# Design review: a minibinder for an AraC-family regulator

The target was an AraC-family transcriptional regulator from Sphingobacteriaceae, possibly one domain of it: MVVKTEEIRVLTLEDFESPDLGFFITSLQSYNQHYCSLFSLPNQRRFYMIIFLEDQAGRFVVDQSSTQIHKGEVLSVSPTSVCTFEIDKQAKGWMVLFTDAFFSKRYNDNVLYDFSFLKSNSVCKQLEYTEDMPRWRMMMDAMYDEFKRSGADSRTILRSYLNIVLGIMERHNGIAVDAPYNREKESKVRLFEQLLEQYYRRERFPSFYAEKLNISTNYLNRICKERRSRSVGEVIRDRILMEAERLLYHTFKTVSEISFELGFDSSSYFITFFKKKHGLSPEEFRKTQR

The starting binder had 93 residues: SDEEELARATDELAFAVLDVFPTSDDLAPPEIDEATLRAYERALARYERAVRALGGRASERQRQLVLRGRREGEIYRREFERQRRARARARRR

Predicted complex (target, then binder):
Amino acid sequence: MVVKTEEIRVLTLEDFESPDLGFFITSLQSYNQHYCSLFSLPNQRRFYMIIFLEDQAGRFVVDQSSTQIHKGEVLSVSPTSVCTFEIDKQAKGWMVLFTDAFFSKRYNDNVLYDFSFLKSNSVCKQLEYTEDMPRWRMMMDAMYDEFKRSGADSRTILRSYLNIVLGIMERHNGIAVDAPYNREKESKVRLFEQLLEQYYRRERFPSFYAEKLNISTNYLNRICKERRSRSVGEVIRDRILMEAERLLYHTFKTVSEISFELGFDSSSYFITFFKKKHGLSPEEFRKTQR
Amino acid sequence: SDEEELARATDELAFAVLDVFPTSDDLAPPEIDEATLRAYERALARYERAVRALGGRASERQRQLVLRGRREGEIYRREFERQRRARARARRR
Repeated sequence: MVVKTEEIRVLTLEDFESPDLGFFITSLQSYNQHYCSLFSLPNQRRFYMIIFLEDQAGRFVVDQSSTQIHKGEVLSVSPTSVCTFEIDKQAKGWMVLFTDAFFSKRYNDNVLYDFSFLKSNSVCKQLEYTEDMPRWRMMMDAMYDEFKRSGADSRTILRSYLNIVLGIMERHNGIAVDAPYNREKESKVRLFEQLLEQYYRRERFPSFYAEKLNISTNYLNRICKERRSRSVGEVIRDRILMEAERLLYHTFKTVSEISFELGFDSSSYFITFFKKKHGLSPEEFRKTQR
Repeated sequence: SDEEELARATDELAFAVLDVFPTSDDLAPPEIDEATLRAYERALARYERAVRALGGRASERQRQLVLRGRREGEIYRREFERQRRARARARRR
């Protein structure tokens, strides 16, 4: 049940007429009327997406997994995941979109990275909130009203509401609060992963990323091993492989086009690289995925 | 051609550097494997030859990658030697 296209569409907040704010909120009814076609084909996003489903149901296909979302559930979708999204026409709830820049700009560059559920590799379903739905509805109504007001102070107010929402979601994930030392290491590794999203197509060298973070390559490898059980090189390689798999699965692009898009100077090297991981050429891999 | 060799050498270098710290058992500290380090050093030498073959046609980015590759190789060679000495000390204890 995989929809394929010639190219994976990348959505930005311009598609929702909110490019400068970096934040957008809409009811799922308005989403069905005005925006649902944007999500009917495979897409990536330059924003985080959170869906609060109050009534009815929906279905996400995220990367290669299908997940249903039901009444009283919250779903978060990472910017890098490839998804399609369908919900019942009578669905009730909220869709909240925001960028790193919106959340972090004025208060702390690292605050967004304290939320484990916003990892780049996506987690679809976060929590069930049916017992606390009136409180969530009140917060979403308040955010929506503030978003419509569009006053000079709306960014600050919306950021505060979003911080409360994200904090409550993190609480429900049951993740233990790390010691300050471990939190600093976790923050550095997440910054590495964020840089990797920007540069993985063209920058292979671990030292490039370490320099951007103002730390040594050896230190970056140590903390990456501690926090992700993989070396920096392994994380970089796996990110390239993951995108290759996504392009093969979701698009009709040729192997040559995929290799070029992923920054390989040699298509034959890409084929060898891919085959080392999968035991199959990219073309054979695509065939097994139908 | 010189351009085809450079393309292959570029990709080989880029991915050899990623293998210098191979996957080890889950909680072990990251250790440099000498075979992967030597493979990286060979890939760097191949890349340097390919850039040299282009001569004045080599781009600034290509020349800068030679310099980055050398610095990274020196860092990893020193770290490999440090790790080897540390293991030898630990065994004597």

The binder's first helix lay across target Arg204, Ile236, Phe264 and Tyr269. The following loop ran past target Asn221 and Lys225, while the second and third helices met target Phe205. Below, residues numbered above 200 belong to the target, and all replacements are in the binder.

Every structure and outcome here was predicted rather than measured. Each variant was built from and compared with the reference, the best design up to that point.

## The first helix and adjoining loop

Asp11Leu, Asp26Glu and Arg71Leu together ranked far below the starting design. Asp11 had hydrogen-bonded to the backbone of target Asp265 and Ser266, which a leucine side chain cannot do; the other two positions had only grazed the target. Losing those bonds was a plausible cause, but the variant could not be placed reliably.

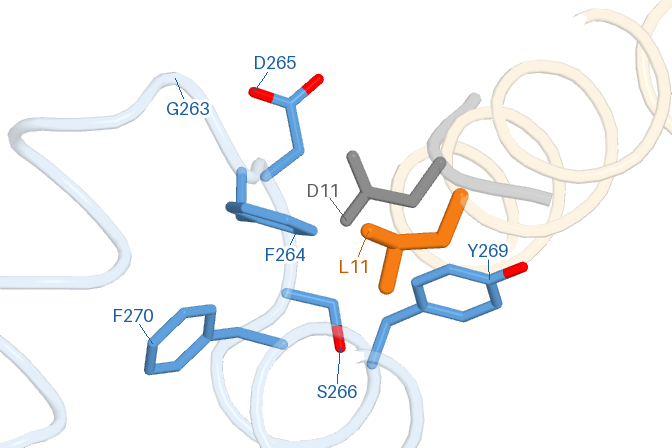
Asp11Leu is overlaid on the earlier pose near target Asp265 and Ser266, with the old side chain gray, the new one orange and target residues blue. Only one of the repeated predictions is pictured each time, with dashes for its possible hydrogen bonds; some don't hold up in repeat predictions, and the text doesn't count them.

Arg8Phe, Val17Ala, Phe21Tyr and Thr23Val improved predicted binding and became the reference. Phe8 reached target Tyr269, Tyr21 added Asn218 and a backbone hydrogen bond with Ser231, and Val23 settled against Lys225, Arg230 and Ser231. The smaller Ala17 kept Phe205 but lost Pro206. Broader packing probably helped, although no single replacement could be credited.

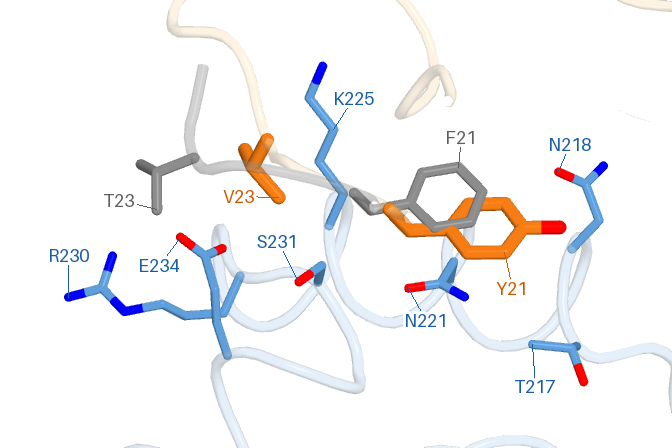
Phe21Tyr and Thr23Val are shown with target Asn218, Asn221, Lys225 and Ser231.

With Phe8Ala, Phe15Tyr and Arg68Gln, predicted binding was greatly reduced. Ala8 no longer reached target Tyr269, Tyr15 lost Arg204 and Ile240, and Gln68 traded a Glu203 salt bridge and Phe205 contact for a hydrogen bond to Ser207. The hydroxyl of Tyr15 may have suited its largely nonpolar surroundings poorly.

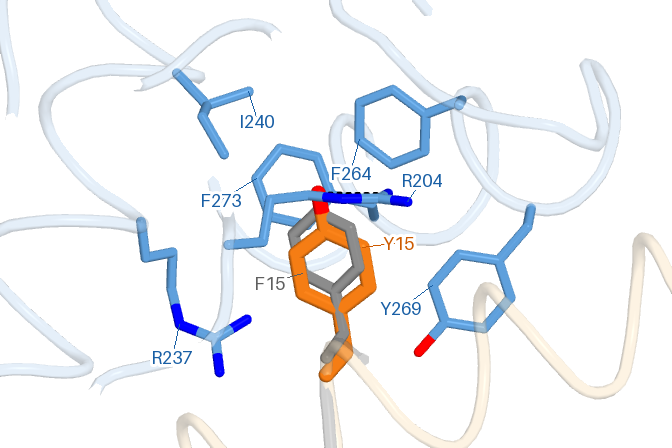
Phe15Tyr is shown among target Ile240, Phe264, Tyr269 and Phe273.

Leu6Val, Glu12Ala and Ala14Gly ranked higher and were carried forward. Position 6 stayed off the interface, Ala12 kept its contact with target Tyr269, and Gly14 largely withdrew from Arg204. Elsewhere, binder Leu13 met Phe205 and binder Leu27 met target Gln44. The replaced residues' own contacts did not explain the gain.

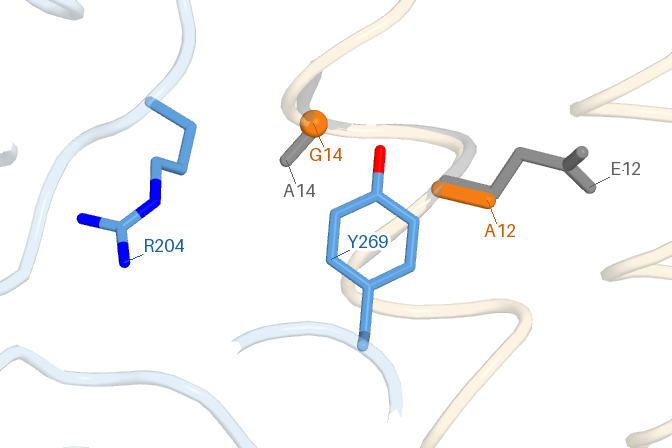
Glu12Ala and Ala14Gly appear beside target Arg204 and Tyr269, with the old binder overlaid on the new pose.

## The aromatic pocket and the Asn221 surface

The variant carrying Phe8Arg, Ala9Leu and Phe15Glu ranked much lower. Phe15 had occupied a pocket formed by target Arg204, Ile240, Phe264, Tyr269 and Phe273. Glu15 lost the first three and formed salt bridges with Arg237 and Lys276. Arg8 only brushed the target, and Leu9 stayed clear. The new charge pairs apparently could not offset the lost packing.

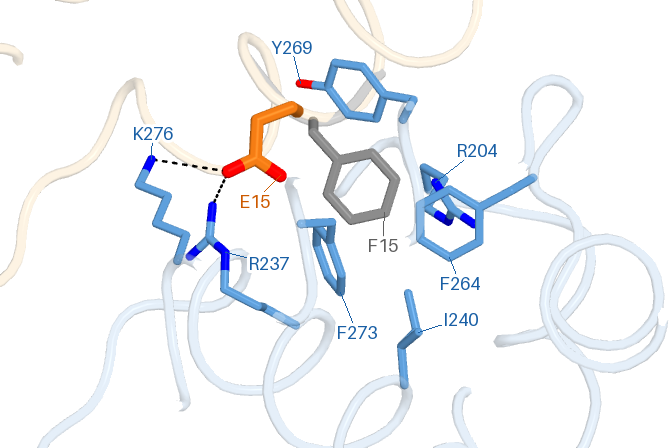
Phe15Glu is shown with target Arg237, Phe264, Phe273 and Lys276.

Combining Ala12Arg, Phe15Glu and Tyr21Asp was expected to reduce affinity sharply. Arg12 stayed against target Tyr269, while Glu15 again exchanged pocket contacts for salt bridges. Asp21 left Thr217, Asn218 and Asn221 to pair with Lys225, and the binder shifted. Stripping water from the new carboxylates may have cost more than their pairing returned.

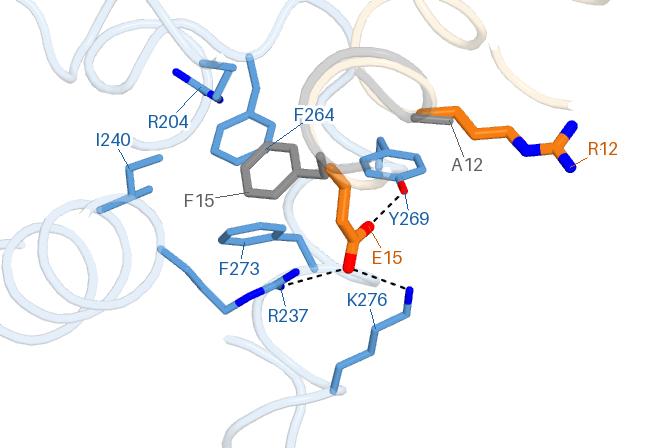
Phe15Glu and Ala12Arg appear near target Arg237, Tyr269 and Lys276.

Gly14Asn, Tyr21Pro and Val23Thr greatly reduced predicted binding. Asn14 leaned on target Arg204, but Pro21 lost the tyrosine's contacts and Thr23 left Arg230 and Ser231. The binder moved, bringing its Pro22 against Thr217 and Asn221. Proline's restricted backbone at position 21 may have redirected the loop.

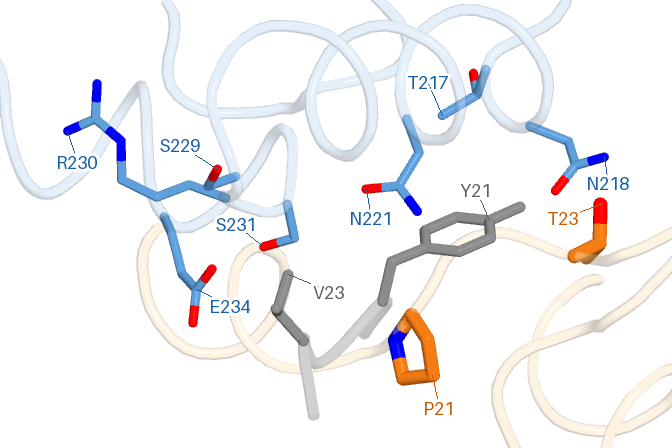
Tyr21Pro and Val23Thr are shown with target Thr217, Asn221, Arg230 and Ser231.

Asp11Glu, Ala17Met, Leu18Val and Tyr21Asn ranked far lower. No dependable binding arrangement emerged, so the new contacts were unknown. Glutamate kept the charge of Asp11 but may have been too long for its hydrogen bonds. Leu18 had rested against target Pro206, Gly233, Ile236 and Arg237, and changing it or Tyr21 could also have contributed.

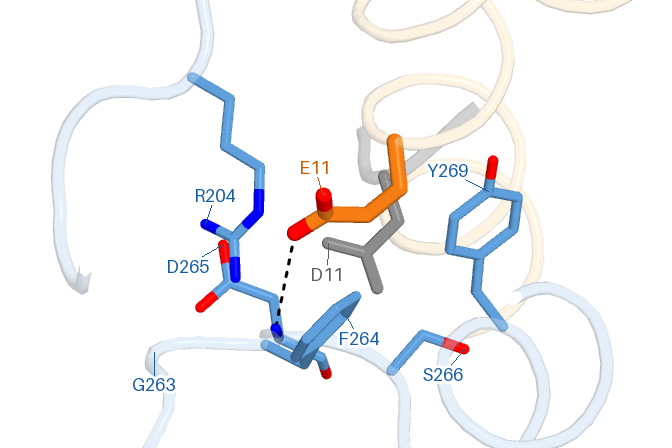
Asp11Glu is shown beside target Phe264, Asp265 and Ser266.

For Phe15Tyr, Leu18Tyr and Tyr21Leu, predicted binding was also sharply reduced. The model could not settle on a placement. Tyrosines at 15 and 18 may have crowded the surface around target Ile236 and Ile240, while Leu21 removed the ring that had lain against Asn218.

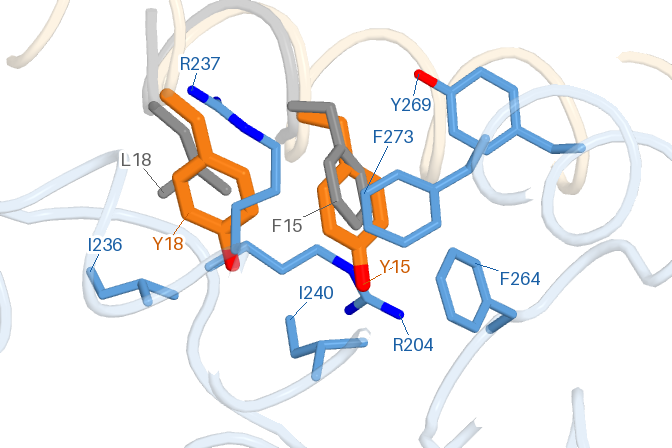
Phe15Tyr and Leu18Tyr appear with target Ile236, Arg237, Ile240 and Phe264.

## The loop, second helix and Asp265 edge

Pro22Val, Thr36Ala and Tyr47Phe were expected to enhance affinity, and this variant became the reference. None of these positions held a lasting target contact before or after. Binder Val23 gained Lys225, while binder Thr10 eased away from Asp265. An effect on loop shape or helix packing was possible, but the contacts gave no clear explanation.

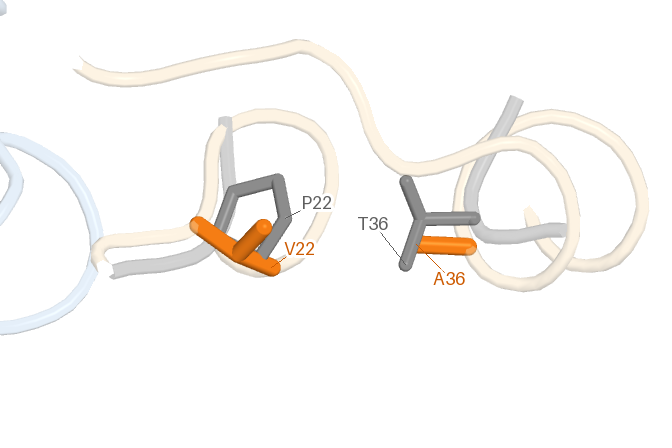
Pro22Val and Thr36Ala are shown with no target residue near enough to draw.

Thr10Lys, Asp11Thr and Asp26Arg ranked far below the new reference. Lys10 formed a salt bridge with target Asp265, and Arg26 preserved the backbone hydrogen bond to Lys225. Thr11, however, lost its hydrogen bonds and touched only Tyr269. Those bonds seemed to matter more than relieving the repulsion between Asp11 and Asp265.

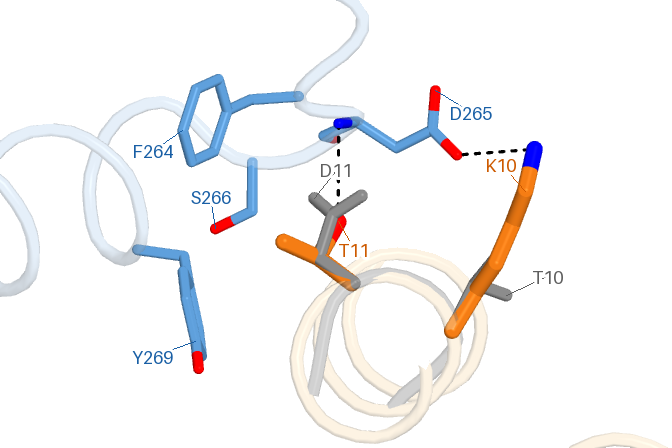
Asp11Thr and Thr10Lys appear near target Asp265 and Tyr269, with the old binder overlaid on the new pose.

With Asp11Ser, Asp26Glu, Leu65Glu and Glu79Phe, predicted binding was much reduced. Ser11 still bonded to the backbone of target Asp265 but lost Ser266 and Phe264. Glu26, Glu65 and Phe79 let go of Lys225, Phe205 and Asn218, respectively. The losses were too widespread to assign to one replacement.

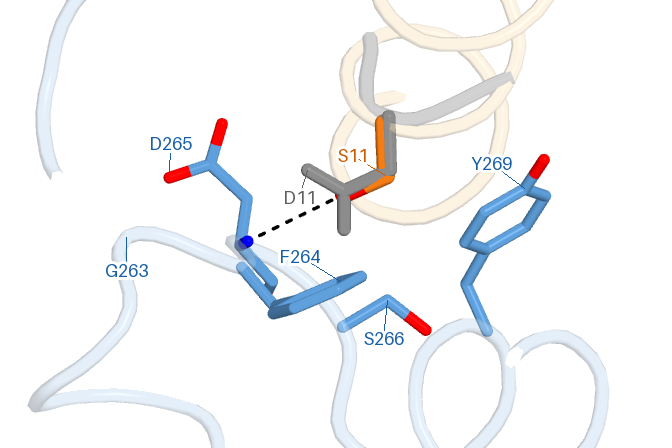
Asp11Ser is shown with target Asp265, Ser266 and Tyr269.

## The central face and its flanks

Ala12Arg, Gly14Leu and Leu67Val left predicted binding essentially unchanged, and the reference stood. Arg12 kept target Tyr269, Leu14 reached Arg204 and Phe205, and Val67 remained outside the interface. Neighboring binder Leu13 lost Phe205, so gains and losses may have balanced.

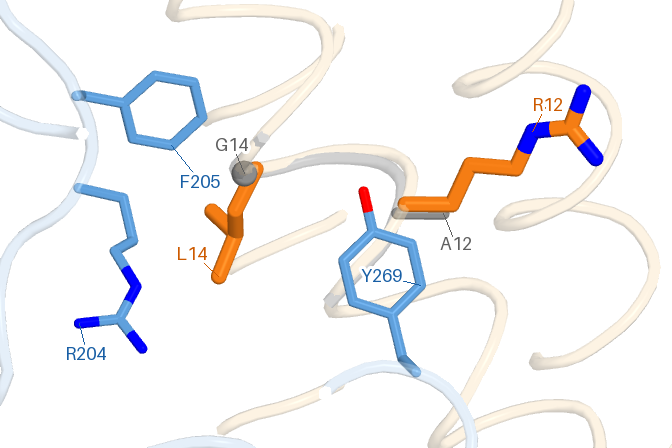
Gly14Leu and Ala12Arg are shown beside target Arg204, Phe205 and Tyr269.

Phe8Arg, Ala17Leu and Tyr21Pro were expected to reduce affinity greatly. Arg8 swapped contacts with target Ser266 and Tyr269 for a hydrogen bond to Ser268, and Leu17 added Pro206. Pro21 and binder Val23 both lost their partners as the binder shifted, echoing the earlier variant with proline at 21.

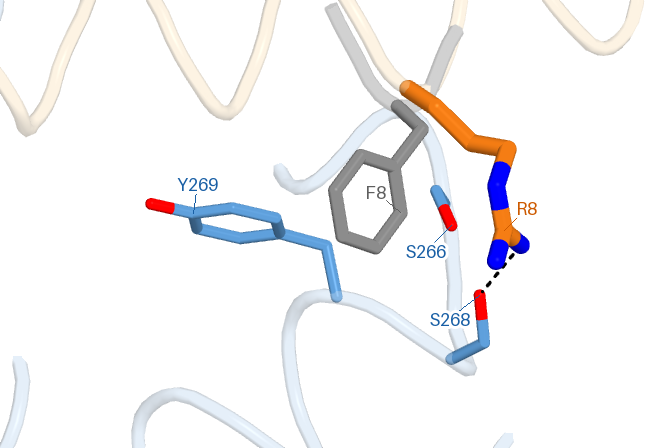
Phe8Arg appears with target Ser266, Ser268 and Tyr269.

The combination of Thr10Asn, Leu18Ile, Tyr21Leu and Ala28Tyr ranked much lower. Asn10 hydrogen-bonded to target Asp265, Ile18 exchanged Pro206 and Arg237 for Arg204, and Leu21 gained Val232 but lost Asn218. Position 28 lost its backbone bond to Lys225, and binder Val23 left Arg230 and Ser231, suggesting a less well seated loop.

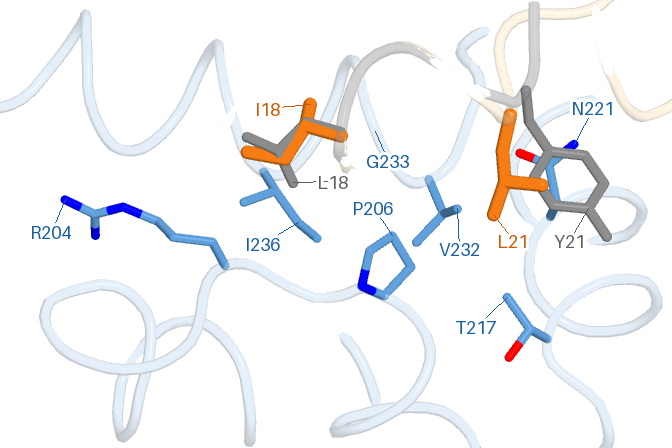
Leu18Ile and Tyr21Leu are shown with target Pro206, Asn221, Val232 and Ile236.

Phe15Pro, Leu18Gln and Arg68Ser ranked about level with the reference and were not adopted. Pro15 retained only target Tyr269 and Phe273, and Ser68 still touched Phe205. Gln18 kept most of the leucine's contacts and hydrogen-bonded to the Arg204 backbone. New polar contacts from binder Asp19 to Lys276 and binder Glu72 to Ser207 may have compensated, though tolerance of proline within a helix was surprising.

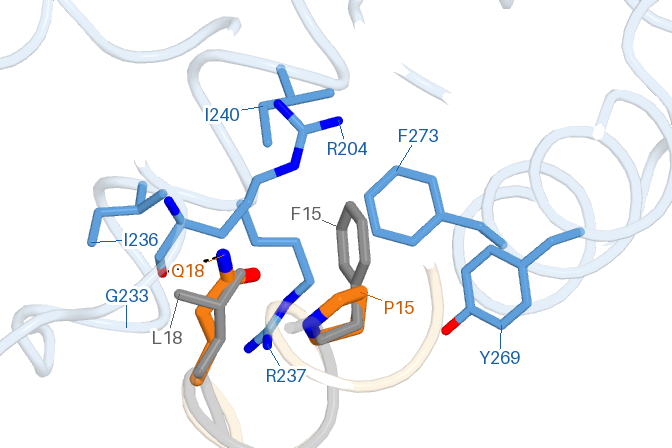
Leu18Gln and Phe15Pro appear among target Arg204, Ile236, Tyr269 and Phe273.

Phe15Lys, Leu18Gln, Asp25Ile and Tyr76Lys sharply reduced predicted binding. No trustworthy complex was obtained. Gln18 had been tolerated in the preceding variant, and positions 25 and 76 had made little or no target contact. A charged Lys15 in the nonpolar pocket was therefore the likeliest cause, though it was not tested alone.

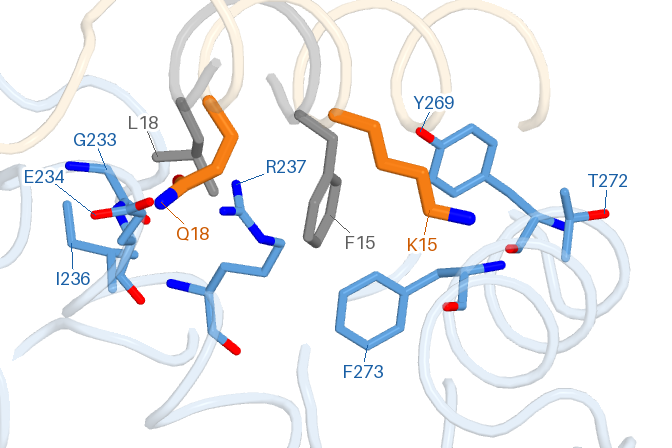
Leu18Gln and Phe15Lys are overlaid on the earlier pose near target Ile236, Arg237 and Phe273.

## The whole interface

The best design came from adding Pro22Val, Thr36Ala and Tyr47Phe to the previously retained Leu6Val, Arg8Phe, Glu12Ala, Ala14Gly, Val17Ala, Phe21Tyr and Thr23Val. It ranked far above the start, and its interface was predicted with confidence.

Its sequence was: SDEEEVAFATDALGFAALDVYVVSDDLAPPEIDEAALRAYERALARFERAVRALGGRASERQRQLVLRGRREGEIYRREFERQRRARARARRR

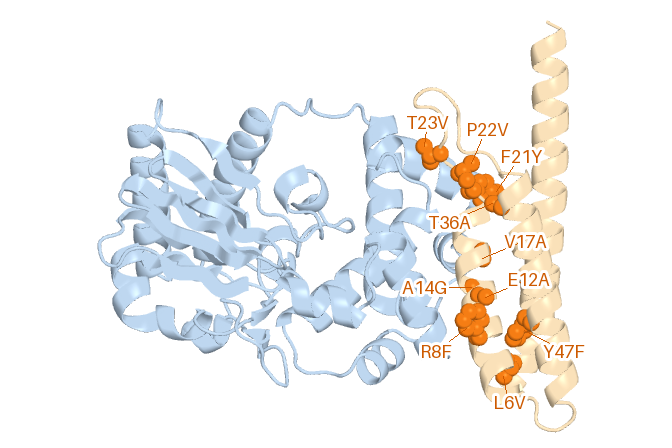
The final complex is shown with the target pale blue, the binder pale orange and side chains differing from the start as orange spheres.

Because replacements always came in groups, preferences at single positions remained inferences. On the first helix, the predictions favored aspartate at 11, bonded to the backbone of target Asp265 and Ser266, and phenylalanine at 8, against Tyr269. They also favored Phe15 in the aromatic pocket and Leu18 against Ile236, although proline and glutamine were tolerated there together. Positions 12 and 14 accepted both small and large side chains.

In the loop, the predictions favored Tyr21 against target Thr217, Asn218 and Asn221, with a compact, nonpolar Val23 beside Arg230 and Ser231. Binder Asp19 paired with Arg237, and binder Tyr40, Leu65, Arg68 and Glu72 helped cover Phe205. The changes to avoid, on these predictions, were replacing Asp11, putting a charge or hydroxyl at 15, removing the aromatic rings at 8 and 21, and giving up packing or backbone hydrogen bonds for a new salt bridge alone.